The binder covers a surface of the Staphylococcus aureus YdeI/OmpD-associated family protein formed by a stretch of loop and neighbouring helices. Nothing here was tested at the bench: structures and binding outcomes alike are computed.

Target sequence: EKSGKKVEMKKTEEYVIPKELEAKFEEMPQLEASFYKLTPGRQHQYIYHIGQAKRSETRQKRVEKYINQILEGKGMHDK

Starting nanobody: QVQLQESGGGLVQAGGSLRLSCAASGRTDSINTMGWFRQAPGKEREFVTAILMSSGRTNYADSVKGRFTISRDNAKNTAYLQMNSLKPEDTAVYYCAGGEGGISYRPRRYDYWGQGTQVTVSS

Here is the predicted structure of the unmutated complex.
């Protein structure tokens, strides 16, 4: 019988993290800490959106766009 | 509590091939990503490739795409790196890495490391 408390606790570990996001994490350790405090679903939204861009320059711009939202603990669609 | 053991390194002429293996033992159910990094003398350890053990999804450094192929055998908790069309620039110590998270190019995101195997490509 399954536990009713089982949640999707490992979702981000199932993905390839964009290297541009990881480079920003090395530059700003507090960004990394804030990012991994987000729910797995919110982490996935950022990873997916950033990774959709075909060019590294576009991925970098997307990372820059969301720095403050991530630091504030917000998902990609939060105001 | 997890041990990684590389094998398959050696000396090969440019254009040749080698196959590396990395066998995990111990509490292997904690490993979701296995892969390789490499380090040439005087340089930082750099990402080569990794595979998600759960899904088989892979990622490759640009410098090895089309020449290297990573694969896995979950029954043996083993990852394989087929290295074709080797170049002198591929000369390095190759380290197997294992982690609980997704694929990352950063060495610090990996919790388990092998001792390394030397790959030398002569011109």

Residues are numbered sequentially along each chain, not by an antibody scheme. All edits are in the nanobody, which begins as the current lead without a reliably modelled binding position.

## Step 1: G102M, Y105R, R108K

With G102M, Y105R and R108K in CDR3, the design ranks higher and becomes the current lead. A defined complex emerges. M102 rests against target Y15, I17 and I47, a hydrophobic patch suited to methionine. R105 lies along target K19 and makes a backbone hydrogen bond to E22, while K108 forms a salt bridge with target E32. The edits' separate contributions are unknown.

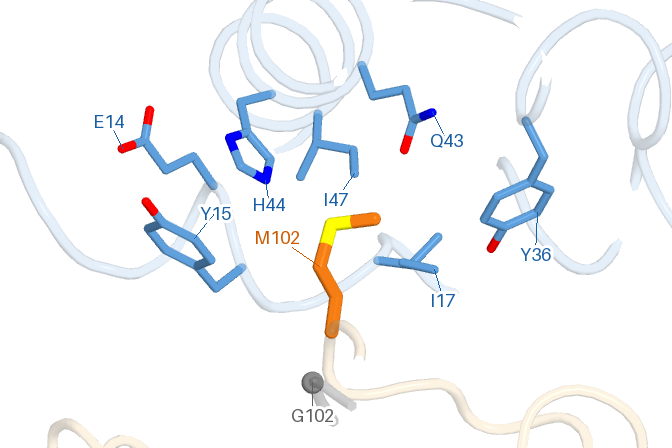
G102M near target Y15, I17 and I47, with the old side chain gray, the new one orange and target residues blue. Here and below, any dashes link polar atoms that lie close in one sampled model; a bond that most other predictions lack is treated as absent in the text.

## Step 2: M102P, R105Y, K108R

The CDR3 edits M102P, R105Y and K108R give a poorer predicted binder. Its placement becomes uncertain. Two edits restore starting residues, and proline probably cannot reach across target Y15, I17 and I47 as methionine does.

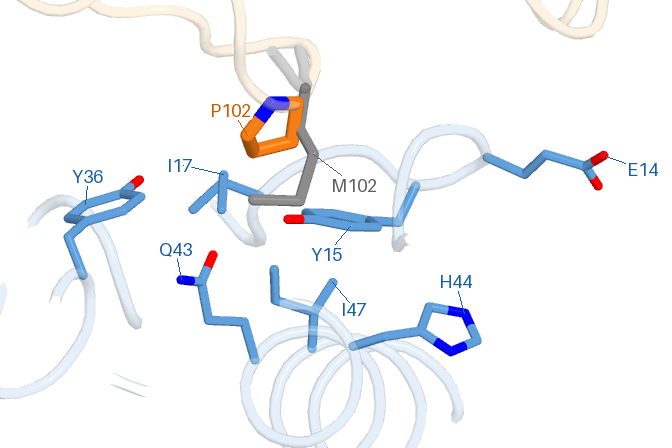
M102P with target Y15, I17 and I47.

## Step 3: I103F

On its own, I103F in CDR3 is predicted to be very harmful. I103 touches target V16 and pairs its backbone with those of Y15 and I17, like a short β-strand. With phenylalanine no reliable complex forms in the model, suggesting that the ring crowds this pairing.

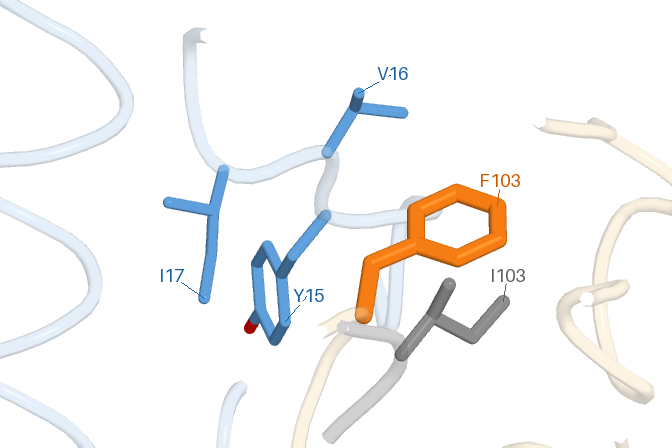
I103F with target Y15, V16 and I17.

## Step 4: R57T, I103W, R109K

Combining R57T in CDR2 with I103W and R109K in CDR3 makes binding much less likely, by the model. In the current lead, R57 touches target V16, and R109 meets target E32 and Y36. The variant finds no settled position. Another large ring at 103 is a plausible cause, though not an isolated one.

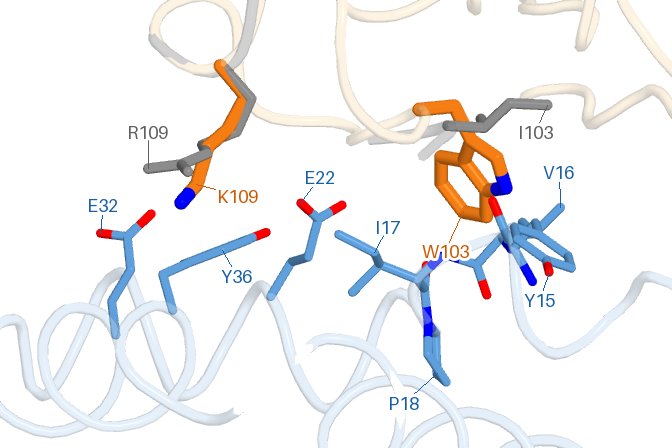
I103W and R109K, overlaid on the earlier design's pose, with target Y15, V16, I17, E32 and Y36.

## Step 5: L52F

The modelled interface improves greatly with L52F in CDR2, and this design becomes the current lead. Leucine only grazes target Y15, whereas phenylalanine lies against E14, Y15 and V16. Binder S55 gains a hydrogen bond, and R57 a salt bridge, to target E14. The broad ring appears to seat CDR2 on the target loop, outweighing the loss of binder R106's salt bridge to target E26.

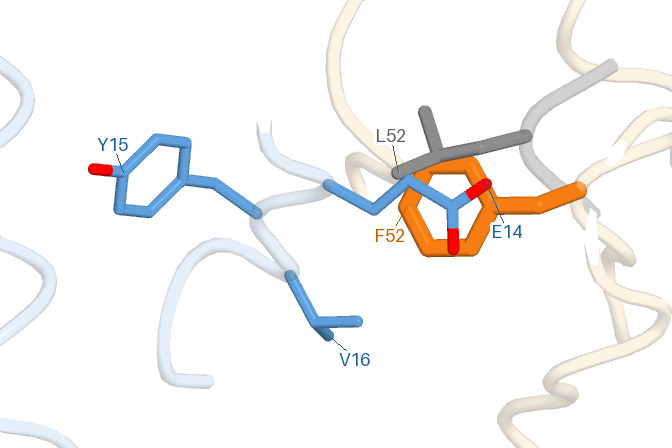
L52F with target E14, Y15 and V16.

## Step 6: N32K, M102Q, R109K

Together, N32K in CDR1 and M102Q and R109K in CDR3 rank lower. K32 and Q102 hydrogen-bond to the target's backbone, and K109 trades contact with target Y36 for a salt bridge to E32. However, Q102 lacks methionine's contacts with target I17 and I47. The new polar bonds may not repay the lost hydrophobic burial.

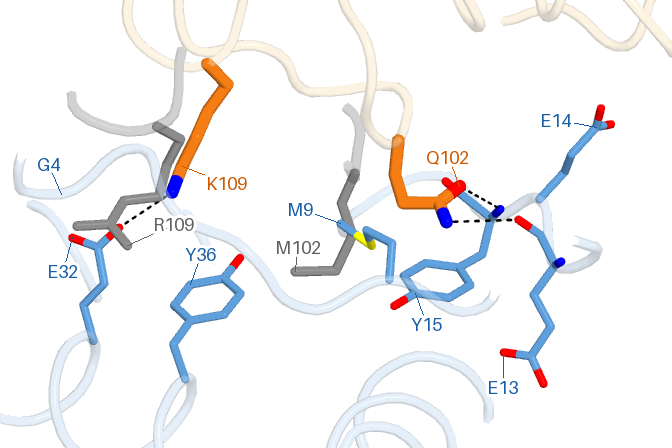
M102Q and R109K with target E13, E14, Y15, E32 and Y36.

## Step 7: R105K

R105K in CDR3 is predicted to be harmful. Lysine keeps the charge and the backbone hydrogen bond to target E22, but leans on E22 instead of K19. Binder N59 loses touch with target V16, while new hydrogen bonds appear elsewhere. These mixed changes do not clearly explain the result.

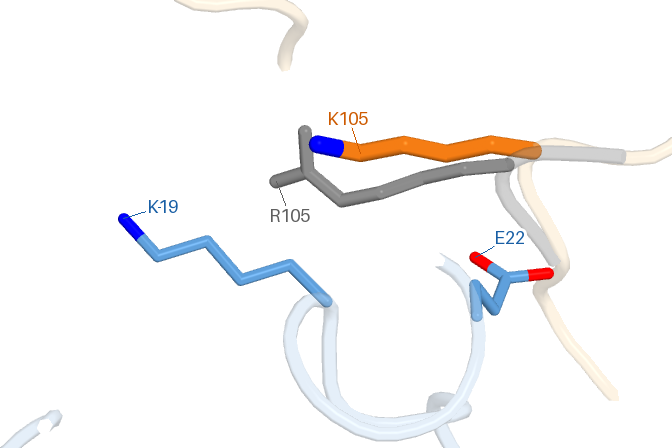
R105K with target K19 and E22.

## Step 8: R57W, R105H, R109N

The design carrying R57W in CDR2 with R105H and R109N in CDR3 is a much poorer predicted binder. The model cannot place it reliably. The three arginines had engaged target E14, K19, E22 and Y36, and removing so much positive charge may be costly on a glutamate-rich surface.

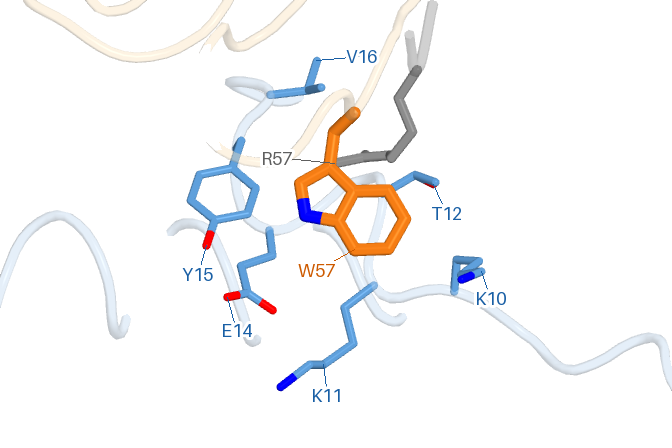
R57W with target E14, Y15 and V16.

## Step 9: N32K, T33V

N32K and T33V in CDR1 are predicted to be helpful, and the current lead takes on both. N32 had brushed target E14, but neither new residue makes a lasting contact. Binder S55 gains a backbone hydrogen bond to target E14 as S54 loses its bond there, and binder E44 no longer sits near the like-charged target E26. Any benefit seems indirect, perhaps through loop shape or overall charge.

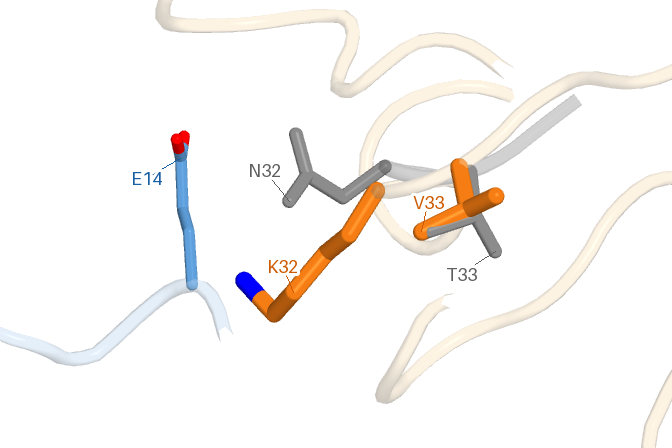
N32K and T33V with target E14.

## Step 10: S54V, S104D, R106Y

With S54V in CDR2 and S104D and R106Y in CDR3, the design ranks far lower. No dependable complex remains. S104 had hydrogen-bonded to target E22, and R106 had stretched over target E22, F25 and E26 and formed a salt bridge with E32. Adding a negative charge and removing a positive one probably both conflict with this acidic patch.

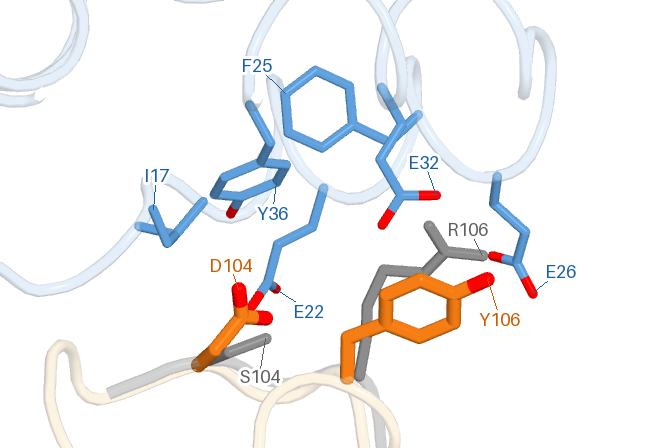
R106Y and S104D with target E22, F25, E26 and E32.

## Step 11: F52I, R57K, S104V

The modelled interface deteriorates sharply under F52I and R57K in CDR2 and S104V in CDR3. The binding position is no longer clear. Isoleucine lacks the ring that covered target E14 to V16, and valine lacks the hydroxyl that reached target E22. Either loss could matter, while lysine at least preserves the charge facing target E14.

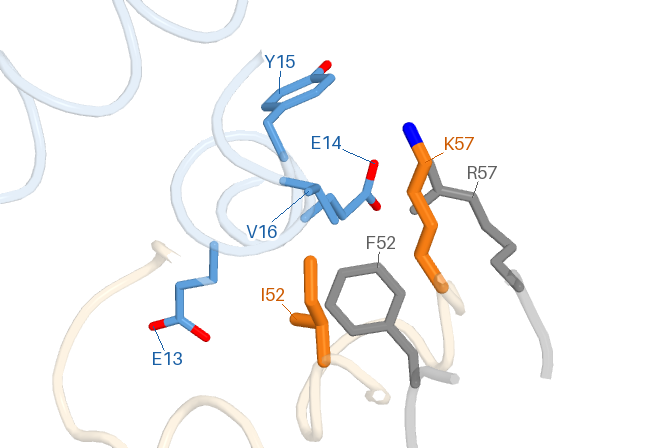
F52I and R57K with target E14, Y15 and V16.

## Step 12: R57N, R106P

R57N in CDR2 plus R106P in CDR3 leaves the nanobody far less likely to bind, by the model. Its placement is again unresolved. The edits remove the charges that paired with target E14 and E32, and proline may also distort CDR3.

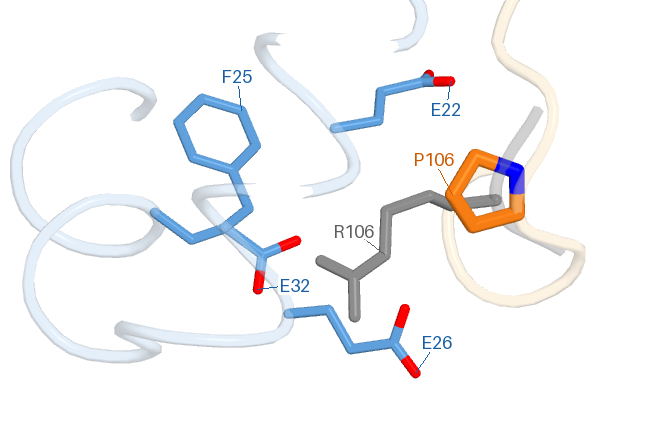
R106P with target E22, F25, E26 and E32.

## Step 13: R57K, R105Y

R57K in CDR2 with R105Y in CDR3 is predicted to be harmless, and the current lead stays. K57 gives up arginine's bonds to target E14. Y105 retains the contact with target K19 and the backbone bond to E22, and also reaches V16. The edits may offset each other, but neither arginine appears indispensable.

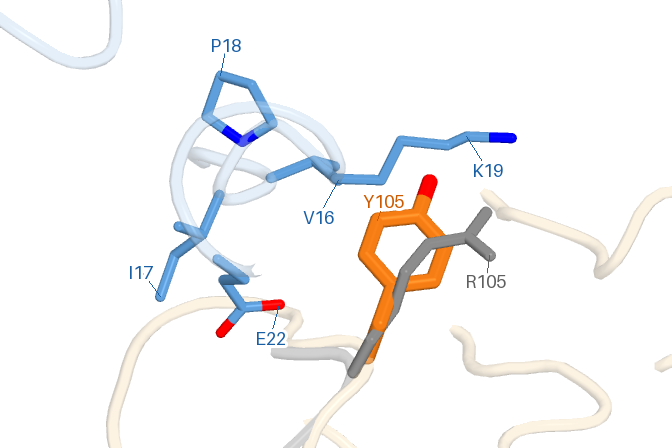
R105Y with target V16, K19 and E22.

## Step 14: F52N, S54D, S55R

Three CDR2 edits, F52N, S54D and S55R, yield a far poorer predicted binder. R55 replaces serine's hydrogen bonds to target E14 with a salt bridge, and D54 makes no stable contact. N52 only skims target E14, leaving Y15 and V16 without the ring, a loss the salt bridge apparently cannot cover.

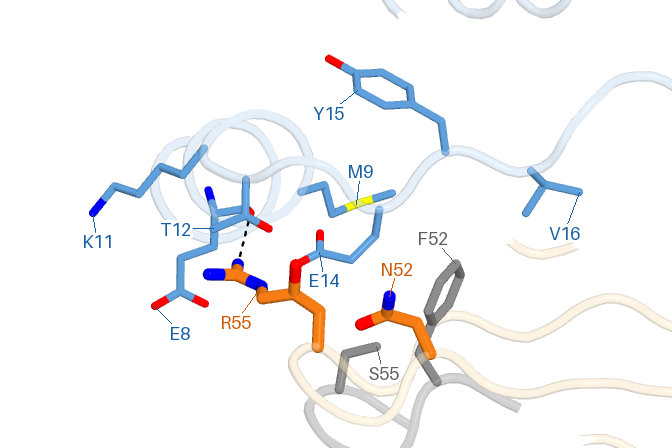
S55R and F52N with target E14, Y15 and V16.

## Step 15: N59G, I103L

The ranking is essentially unchanged by N59G in CDR2 and I103L in CDR3, so neither is kept. G59 loses contact with target V16, and binder R57 loses its salt bridge to target E14. Leucine preserves the backbone pairing with target Y15 and I17 and still touches V16, suggesting that an aliphatic residue of isoleucine's size suffices.

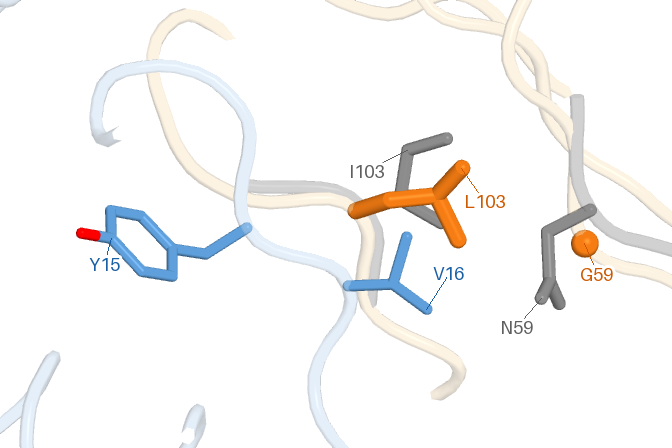
I103L and N59G with target Y15 and V16.

## Step 16: F52S, N59Y, I103V

F52S and N59Y in CDR2 with I103V in CDR3 rank much lower. Y59 and V103 still touch target V16, but S52 no longer holds the target, and V103 loses the backbone bond to target Y15. Binder S55 and R57 also lose hydrogen bonds to target E14, consistent with the ring having supported CDR2.

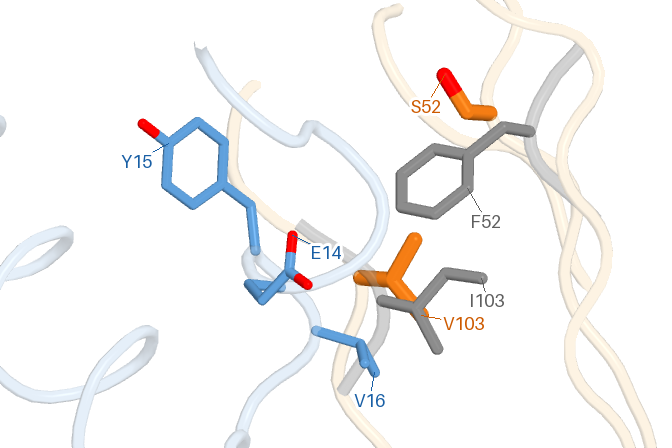
I103V and F52S with target E14, Y15 and V16.

## The final design and the target's preferences

The best design comes from step 9 and carries N32K, T33V, L52F, G102M, Y105R and R108K. It is a far better predicted binder than the start, with a confidently modelled interface.

Final nanobody: QVQLQESGGGLVQAGGSLRLSCAASGRTDSIKVMGWFRQAPGKEREFVTAIFMSSGRTNYADSVKGRFTISRDNAKNTAYLQMNSLKPEDTAVYYCAGGEGMISRRPKRYDYWGQGTQVTVSS

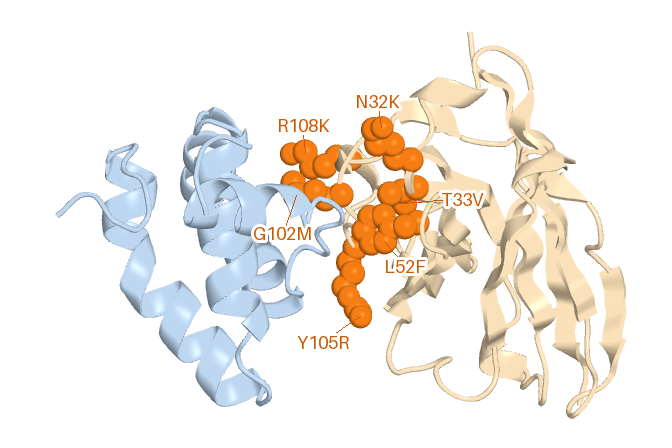
The final complex, with the target pale blue, the binder pale orange and side chains that differ from the start as orange spheres.

The predictions favor a binder that grips the target's E14 to I17 loop. Phenylalanine at binder position 52 has the clearest support, with S55 and R57 bonding to target E14 beside it. Position 102 appears to suit a long hydrophobic side chain reaching target I17 and I47, and 103 suits isoleucine or leucine, which preserve the backbone pairing.

Over the helices, the model favors a hydrogen-bonding serine at 104 facing target E22, and basic residues at 106, 108 and 109 around target E32, although these were changed only in combinations. Position 105 takes arginine, or tyrosine alongside R57K.

The predictions argue against aromatic rings at 103, lysine at 105 and giving up the ring at 52. More tentatively, they disfavor glutamine or proline at 102 and making CDR3 more acidic.